The target is an imm11 family protein from Aurantimonadaceae.

Target sequence: MFEWVSEPNDDFGWHLGRGVRLTPDELPTHARLSTPFKTLPDFVRLPRAWGVTDAFRDKVEELEPGVHQFFPVTLLDPKGVPIEGARYSILNILNVVPAMDTELTRGNWIEPISPSAERIFEFAGGVNFHMVLRREVAGSLHLWRDALRPRSGVFFSDALGDWVKREKLKKLDTYRPIWAD

Starting binder sequence: MKDAYFLANRKVKLFLSISKGDYKVQVYKVEDEDAGLVYADVDLYKNGKLVDFFIIDFEEFLKKLFGL

The two are predicted to dock like this:
Amino acid sequence: MFEWVSEPNDDFGWHLGRGVRLTPDELPTHARLSTPFKTLPDFVRLPRAWGVTDAFRDKVEELEPGVHQFFPVTLLDPKGVPIEGARYSILNILNVVPAMDTELTRGNWIEPISPSAERIFEFAGGVNFHMVLRREVAGSLHLWRDALRPRSGVFFSDALGDWVKREKLKKLDTYRPIWAD
Amino acid sequence: MKDAYFLANRKVKLFLSISKGDYKVQVYKVEDEDAGLVYADVDLYKNGKLVDFFIIDFEEFLKKLFGL
């Protein structure tokens, strides 16, 4: 489990979830493990953010050059020492599109608790999962978030996801949404 | 073009299962650890077939369940 050493503000996670273009001074730069660790994954969970290796960044830049933002982050062990060989960046996904087909996906709208809260479309998880994506919206994208569920979940094209390989994603619930005709 | 990948940081656990006659209701508690939100994912079965479902804020579900 990682903790930020210092945070510039509390809202960076909200912005990362909505693909808001940021500058380096809007993001934290150092995260510390609170517990002993083994090898770190290519796609690591940081508080309110995702950390990605240089290899993942380079693959994304190959597939979608110049689209997303990557902000170098220093990962520290429990003693506050930089983890050797750990080259990670905070990922800001700027492809935020309403790709989920709300008629074909097994799910429903959740009404906001307050007038200022966003309305989100939630999908049925577990045994009855059935998510359908709009080909005309995201069929040419490789890395995106859905505008209907901000901050929640990340989508990969088949090309990017196949490259990452299933075992590298074992720490995350991995689903296989289908494309609409 | 093959199926996409969707990665989510969610915890899904069966919260309650009730059967009466031909009907069964199963409720899953879903914790979205990225968004910090918690939902009830409610499935209704008739004769073993899913015939309806809905997803609602978990606190709202509990309020309705206990009549609050």
């Amino acid at each position: 489990m990682f903790e930020w050493v210092s945070e510039p503000n509390d809202d960076f996670g909200w912005h990362l979830g909505r693909g808001v273009r940021l500058t380096p001074d809007e993001l934290p730069t150092h995260a510390r493990l609170s517990t002993p660790f083994k090898t770190l994954p290519d796609f690591v969970r940081l508080p309110r953010a995702w950390g990605v290796t240089d290899a993942f960044r380079d693959k994304v830049e190959e597939l979608e050059p110049g689209v997303h933002q990557f902000f170098p982050v220093t990962l520290l062990d429990p003693k506050g020492v930089p983890i050797e060989g750990a080259r990670y960046s905070i990922l800001n996904i700027l492809n935020v599109v309403p790709a989920m087909d709300t008629e074909l996906t097994r799910g429903n709208w959740i009404e906001p608790i307050s007038p200022s809260a966003e309305r989100i479309f939630e999908f049925a998880g577990g045994v009855n999962f059935h998510m359908v994506l709009r080909r005309e919206v995201a069929g040419s994208l490789h890395l995106w978030r859905d505008a209907l569920r901000p901050r929640s979940g990340v989508f990969f094209s088949d090309a990017l996801g196949d490259w990452v390989k299933r075992e590298k994603l074992k720490k995350l619930d991995t689903y296989r949404p289908i494309w609409a005709d | 073009m093959k199926d996409a990948y969707f990665l989510a940081n969610r915890k899904v656990k069966l919260f309650l299962s009730i059967s009466k006659g031909d009907y069964k209701v199963q409720v899953y508690k879903v914790e979205d650890e990225d968004a910090g939100l918690v939902y009830a994912d409610v499935d209704l079965y008739k004769n073993g077939k899913l015939v309806d479902f809905f997803i609602i804020d978990f606190e709202e579900f509990l309020k309705k369940l206990f009549g609050l």

All structures and outcomes described here were predicted by computation, and none was measured experimentally.

## Mutant 1

The starting binder, which served as the first reference, received Ala4Glu, Tyr5Asp, Arg10Ser and Leu37Tyr. Ala4 had lain against target Trp179, and Tyr5 had packed on target Phe156 and hydrogen-bonded to Asp162. Arg10 had formed a salt bridge with target Glu122, while Leu37 only grazed Ile120.

The mutant was predicted to engage the target far less tightly than the reference. It could not be placed reliably, so its contacts were unknown. New acidic groups near target Asp158 and Asp162 may have been repelled, although any of the substitutions could have contributed.

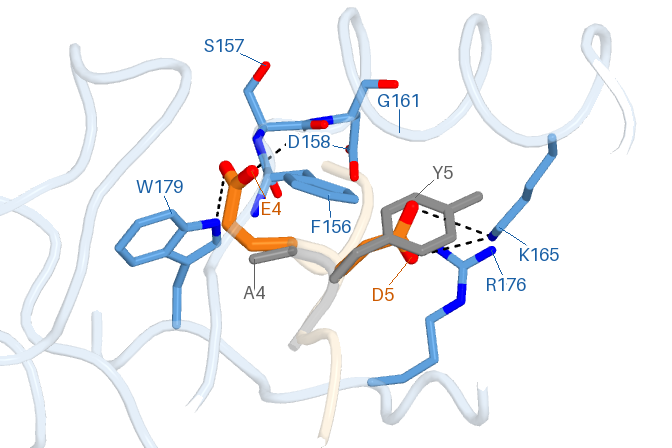
Tyr5Asp and Ala4Glu near target Phe156, Asp158 and Trp179, with old side chains gray, new ones orange and target residues blue. Here and below, any dashes link polar atoms that lie close in one sampled model; only those that persist from model to model count as bonds in the text.

## Mutant 2

Leu7Val and Asp41Gln were introduced together. Leu7, in the binder's first strand, had paired its backbone with target Val154 and packed on Phe156, Leu169 and Leu172. Asp41 had touched target Ala124 and hydrogen-bonded to the Gly125 backbone.

The prediction suggested better binding, and this mutant became the reference. Both new residues kept their predecessors' contacts. Elsewhere, binder Tyr5 gained a hydrogen bond to target Arg176, Asn9 reached target Arg45, and Ile55 left target Ile110. Valine's preference for strands may have helped, but the substitutions were not tested separately.

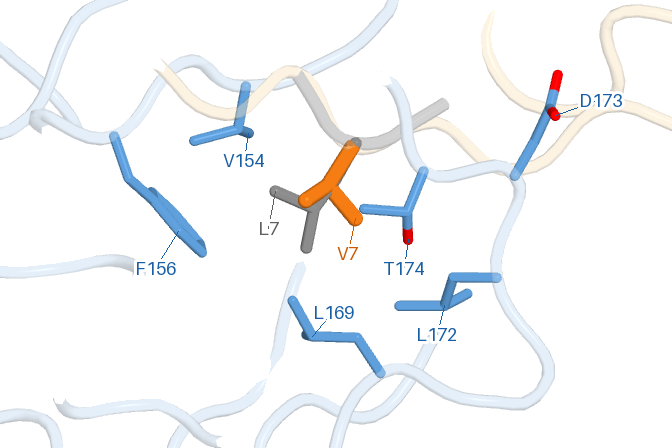
Leu7Val beside target Val154, Phe156, Leu169 and Leu172.

## Mutant 3

This mutant carried Asp34Glu and Phe54Met. Asp34, in a binder loop, had formed a salt bridge with target Arg45, and Phe54 had made only marginal contact with target Asn108.

The computed outcome was no real change in binding, and the reference was kept. Glu34 retained the salt bridge, added another to target Arg145 and hydrogen-bonded to Trp50 and the Gly153 backbone. Met54 remained peripheral. The cost of ordering a longer side chain may have offset the added polar contacts.

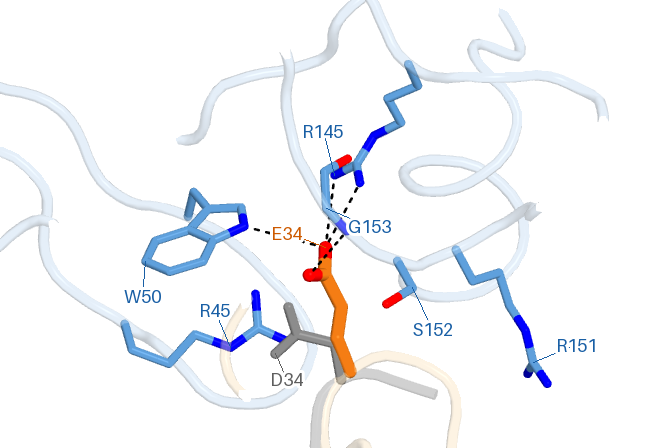
Asp34Glu among target Arg45, Trp50, Arg145 and Gly153.

## Mutant 4

The substitutions were Met1Phe and Ile55Thr. The N-terminal Met1 had rested on target Arg135, Gly139 and Trp179. Ile55, in the fifth strand, had packed on target Glu122, Phe123 and Ala124.

Against the reference, the mutant likely lost on binding, by a large predicted margin. Phe1 kept only Arg135. Thr55 added a hydrogen bond to target Asn108 but no longer reached Phe123 or Ala124. Nonpolar packing thus shrank at both sites, and the new polar bond apparently did not compensate.

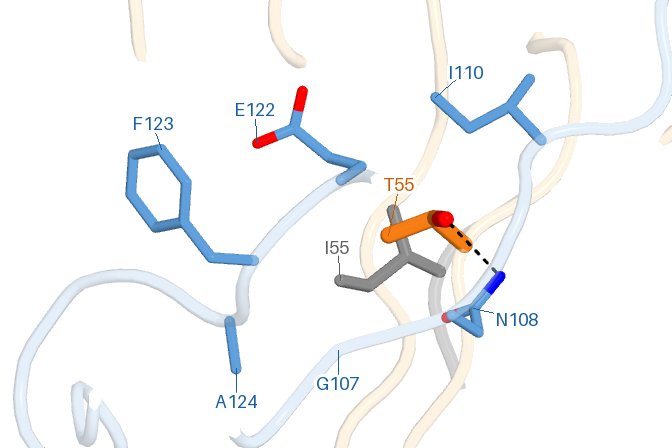
Ile55Thr near target Asn108, Glu122, Phe123 and Ala124.

## Mutant 5

Ala4Pro, Phe6Leu, Tyr39Phe and Phe53Tyr were combined. Ala4 had bonded through its backbone to target Arg176 and Pro177, and Phe6 had sat among target Phe123, Phe155, Tyr175 and Pro177. Tyr39 had covered target Ile110 and Glu122, and Phe53 had touched Arg106 and Gly107.

This binder was predicted to engage the target about as tightly as the reference, which stood. Pro4, lacking an amide hydrogen, lost the Pro177 bond but added packing on target Leu133 and Trp144. Leu6 occupied the same pocket, Phe39 also reached target Ile120, and Tyr53 bonded to the Gly107 backbone. Gains and losses may have balanced.

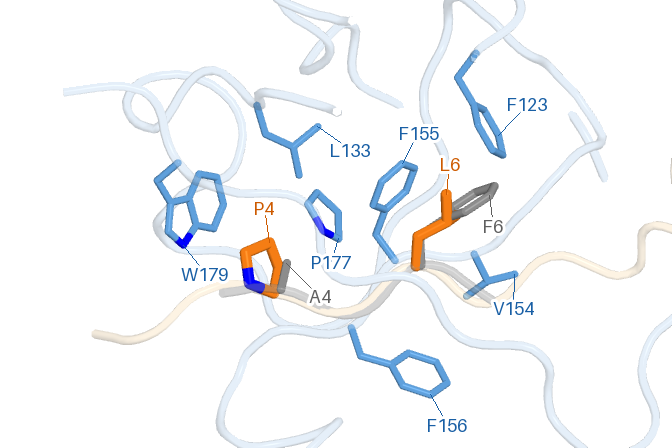
Phe6Leu and Ala4Pro near target Phe123, Leu133, Phe155 and Pro177.

## Mutant 6

Ala4Gln was paired with Leu50Arg. Ala4 had lain against target Trp179, and Leu50 had packed on target Arg106 and Asn128.

Modelling suggested much poorer binding, and neither substitution was retained. Gln4 reached target Leu133, Ser157 and the Asp158 backbone, but binder Met1 lost its packing. Arg50 hydrogen-bonded to Asn128 while bringing positive charge close to Arg106. Charge repulsion, displacement of the N-terminus or both could account for the loss.

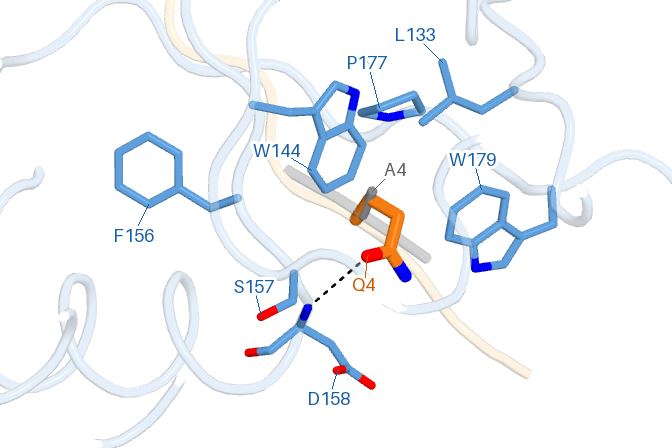
Ala4Gln near target Leu133, Ser157, Asp158 and Trp179.

## Mutant 7

This mutant combined Val7Ala and Phe53Met. Val7 had packed on target Phe156, Leu169 and Leu172, and Phe53 on target Arg106 and Gly107.

The predicted outcome was essentially unchanged binding, so the reference stayed. Ala7 kept its backbone pairing with target Val154 but packed only on Leu172, and binder Ala8 lost its backbone bond to target Asp173. Met53 additionally reached target Ala124. Position 7 appeared not to need much bulk, unless Met53 masked a loss.

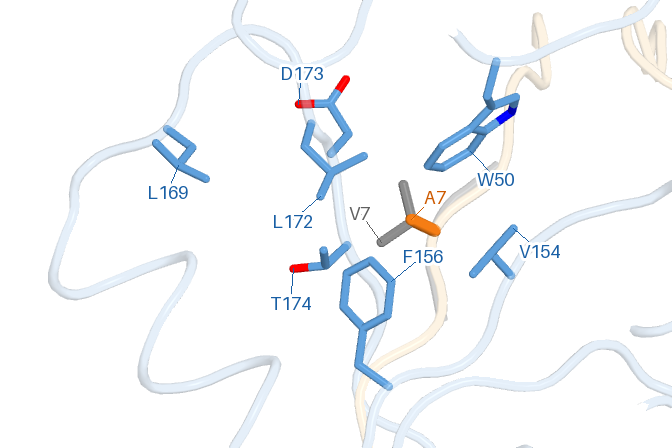
Val7Ala beside target Val154, Phe156, Leu169 and Leu172.

## Mutant 8

Asp3Lys, Lys20Asp, Glu31Asp and Ala35Ser were introduced. Asp3 had packed on target Arg176 and Ile178, with a backbone hydrogen bond to Arg176. Lys20 and Glu31 had no persistent target contacts, and Ala35 only brushed target Arg151 and Ser152.

The mutant likely tied with the reference on predicted binding and was set aside. Lys3 preserved the contacts of Asp3, and the other sites stayed peripheral. The charge reversal at position 3 was probably tolerated because its hydrogen bond came from the backbone.

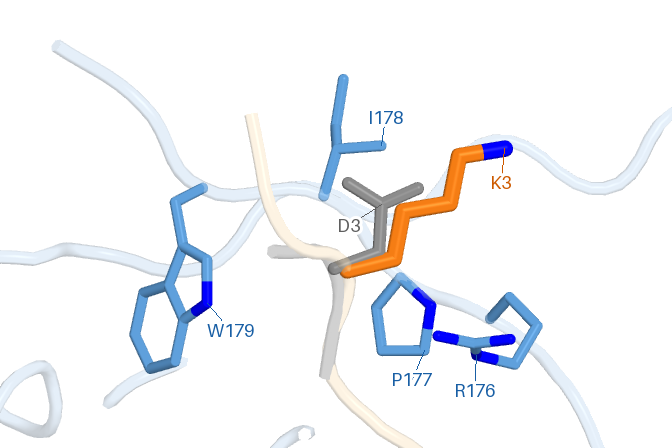
Asp3Lys beside target Arg176 and Ile178.

## Mutant 9

Ala4Val and Val7Phe enlarged two binder side chains. Ala4 had touched target Trp179 and paired with Pro177, while Val7 had packed on target Phe156, Leu169 and Leu172.

The resulting binder was predicted to hold the target less tightly than the reference and was dropped. Val4 reached target Leu133, Trp144 and Phe155, and Phe7 extended to target Phe43 and Trp50. However, the Pro177 backbone bond disappeared, binder Met1 left Trp179, and binder Lys2 lost its salt bridge to target Asp162. The extra bulk may have pushed the N-terminal segment out of position.

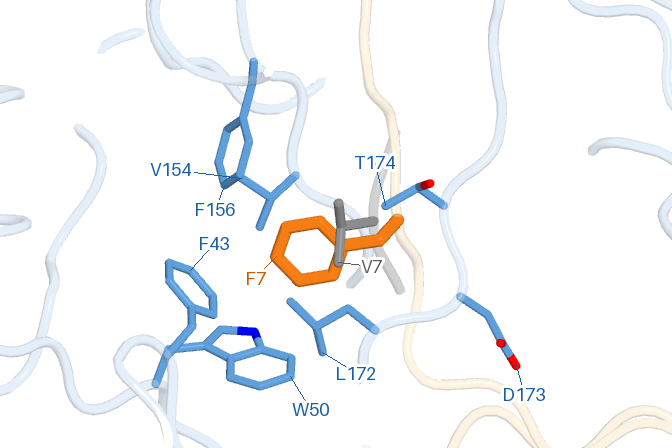
Val7Phe among target Phe43, Trp50, Phe156 and Leu172.

## Mutant 10

The substitutions were Lys2Asn, Asp3Glu, Tyr5Glu and Phe54Glu. Lys2 had formed a salt bridge with target Asp162, and Asp3 had lain against Arg176 and Ile178. Tyr5 had packed on target Phe156, Asp158 and Gly161 and hydrogen-bonded to Asp162 and Arg176. Phe54 scarcely met target Asn108.

The calculation suggested poorer binding, leaving the reference in place. Glu3 and Glu5 both formed salt bridges with Arg176, and Glu54 stayed peripheral. The interactions with Asp158 and Asp162 vanished, and binder Met1 shifted from its site to Ile178. Pairing with Arg176 apparently could not replace the hold on the acidic target helix.

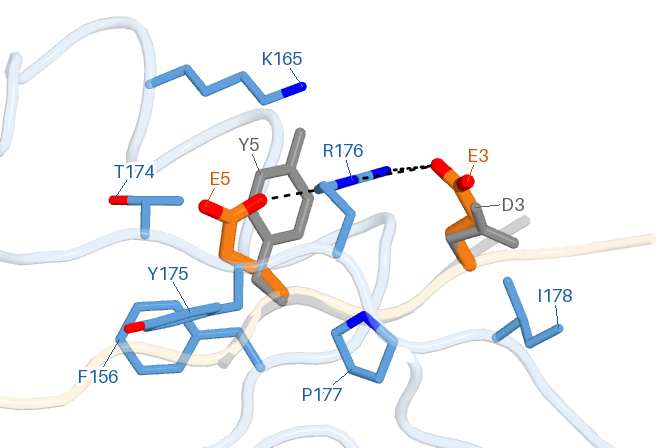
Tyr5Glu and Asp3Glu near target Phe156, Thr174 and Arg176.

## Mutant 11

Tyr5Met was combined with Asp34Asn. Tyr5 had packed on target Phe156 and hydrogen-bonded to Asp162 and Arg176, and Asp34 had paired with target Arg45.

The predicted outcome was a loss of binding, and the mutant was discarded. Met5 packed on target Phe156, Gly161, Leu169 and Thr174 but made no side-chain hydrogen bonds. Neutral Asn34 gave up the salt bridge, and binder Met1 left target Arg135 and Gly139. Losing either polar anchor could have been responsible.

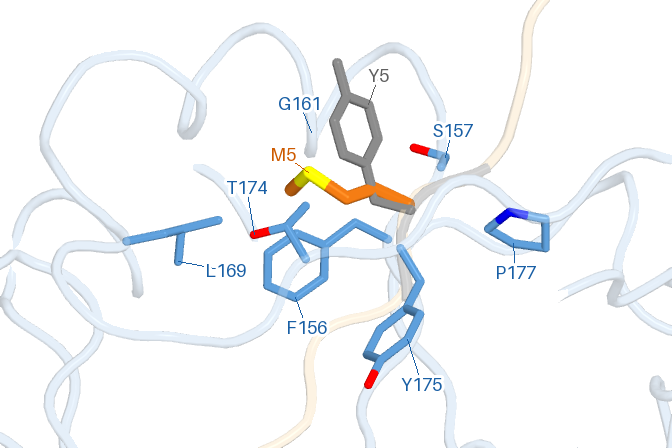
Tyr5Met near target Phe156, Gly161, Leu169 and Thr174.

## Mutant 12

Leu37His and Tyr45Ile both lay in the binder's fourth strand. Leu37 had only grazed target Ile120, and Tyr45 had hydrogen-bonded to target Asn128.

Against the reference, predicted binding was likely a tie, and neither change was kept. His37 remained marginal, and Ile45 made no lasting target contact. The lost hydrogen bond probably contributed little, perhaps because binder Asp43 also bonded to Asn128.

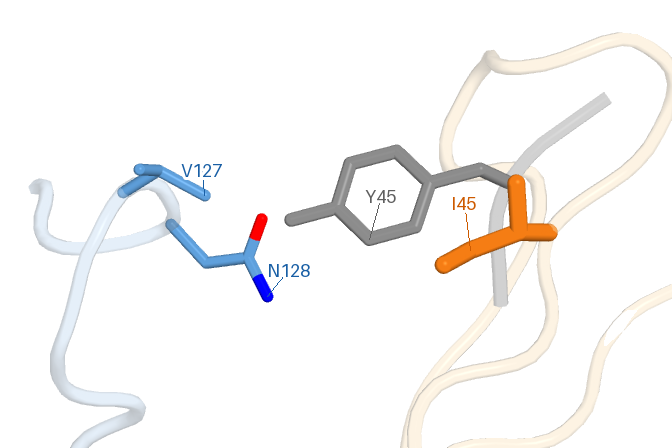
Tyr45Ile near target Val127 and Asn128.

## Mutant 13

This mutant carried Ala8Gly, Ala35Met, Tyr39Trp and Asp57Tyr. Ala8 had paired its backbone with target Asp173, and Ala35 had brushed target Arg151 and Ser152. Tyr39 had packed on target Ile110 and Glu122, while Asp57 had no stable target contact.

The binder was predicted to engage the target more tightly and became the new reference. Gly8 kept the backbone bond. Met35 packed on target Ile120, Arg149 and Ser152, Trp39 added Ile120, and Tyr57 covered target Ile110 and Ile113. Binder Asp34 also gained a bond to the target Gly153 backbone. Burial of the isoleucine patch plausibly explained the gain, although no single substitution could be credited.

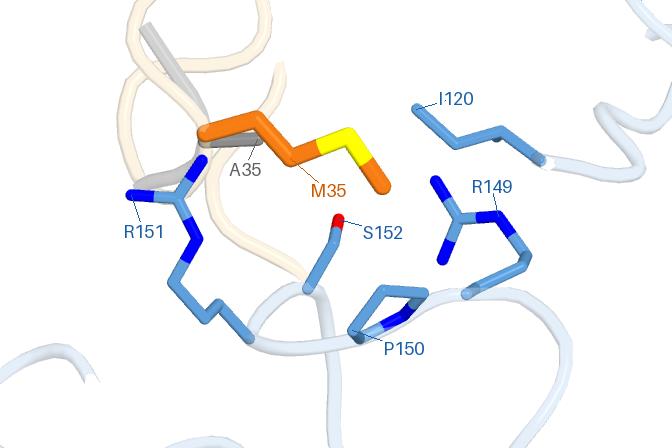
Ala35Met against target Ile120, Arg149, Arg151 and Ser152.

## Mutant 14

Met1Phe, Phe6Lys, Glu33Lys and Ile56Ser were introduced. Met1 had rested on target Arg135, Gly139 and Trp179, and Phe6 had occupied the pocket lined by target Phe123, Phe155 and Tyr175. Glu33 had no sustained target contact, and Ile56 only skimmed target Ile110.

The prediction pointed to poorer binding, so the reference was retained. Phe1 made only glancing contacts, Lys33 lay against target Arg45, and Ser56 stayed marginal. Lys6 hydrogen-bonded to the target Ser152 backbone but placed a charge in a largely nonpolar pocket near target Arg149. That mismatch and the loosened N-terminus were both plausible causes.

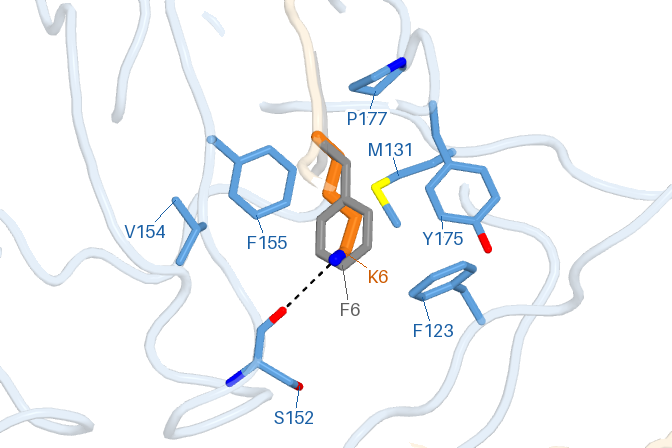
Phe6Lys among target Phe123, Ser152, Phe155 and Tyr175.

## Mutant 15

Ala4Pro was paired with Asn9Arg. Ala4 had bonded through its backbone to target Arg176 and Pro177, and Asn9, in a loop, had packed on target Arg45.

The computed outcome was a loss of binding, and the reference was unchanged. Pro4 again traded the Pro177 bond for packing on target Leu133 and Trp144. Arg9 bonded to the target Leu46 backbone but sat close to the like-charged Arg45. Since Pro4 had been tolerated in mutant 5, its effect may have depended on the accompanying residues.

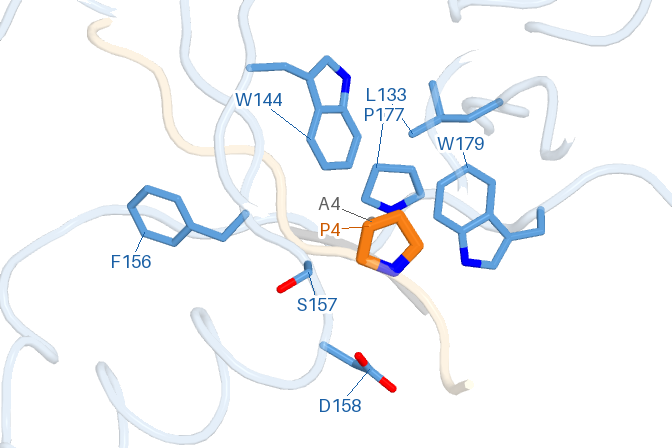
Ala4Pro near target Leu133, Trp144, Pro177 and Trp179.

## Mutant 16

Phe6Leu was combined with Asn9Arg. Phe6 had packed among target Phe123, Phe155, Tyr175 and Pro177, and Asn9 against target Arg45.

The mutant likely tied with the reference on predicted binding and was not adopted. Leu6 gained target Met131 while losing side-chain packing on Tyr175. Arg9 packed on target Arg45 and Trp50 and bonded to the Leu46 and Ala49 backbones. Leucine again seemed adequate for the pocket, and the tie suggested that Arg9 alone did not explain the preceding loss.

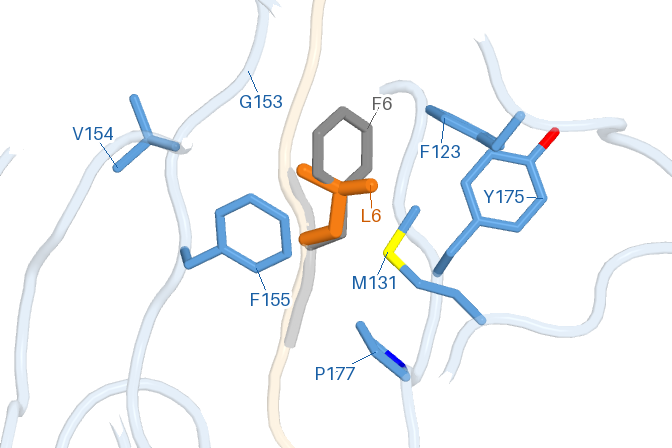
Phe6Leu among target Phe123, Met131, Phe155 and Pro177.

## Final design

Mutant 13 was the best design overall, with a confidently modelled interface and better predicted binding than the starting binder. It carried Leu7Val, Ala8Gly, Ala35Met, Tyr39Trp, Asp41Gln and Asp57Tyr.

Final binder sequence: MKDAYFVGNRKVKLFLSISKGDYKVQVYKVEDEDMGLVWAQVDLYKNGKLVDFFIIYFEEFLKKLFGL

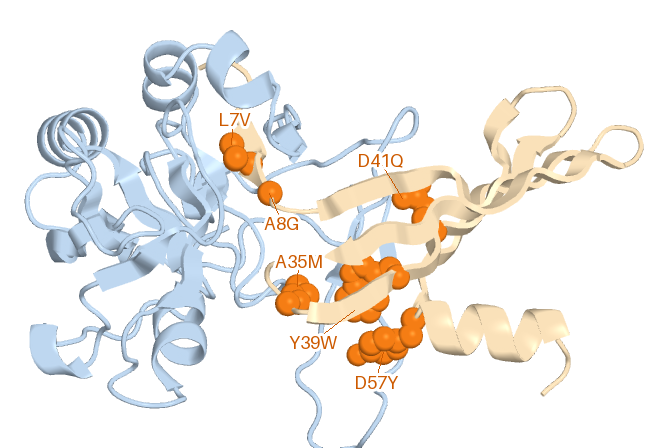
The final complex, with the target pale blue, the binder pale orange and side chains that differ from the start as orange spheres.

The predictions favored a binder whose N-terminal segment and first strand paired with the target backbone at Val154, Phe156, Asp173, Tyr175 and Pro177. Along this stretch they favored Met1 against target Trp179, Lys2 near target Asp162, a small Ala4, and Tyr5 for both packing and hydrogen bonding. Position 6 accepted phenylalanine or leucine, and position 7 a compact nonpolar residue.

Elsewhere, the predictions favored large hydrophobic or aromatic side chains at binder positions 35, 39 and 57, covering target Ile110, Ile113 and Ile120. They also favored keeping Ile55 on target Phe123 and an acidic residue at position 34 facing target Arg45.

Changes to avoid, all inferred from combined substitutions, were replacing Tyr5, placing phenylalanine at position 1 or 7, burying a charge at position 6, and putting arginine at position 50 beside target Arg106. Every mutant that loosened the packing at position 1 had weaker predicted binding, even when it gained contacts elsewhere.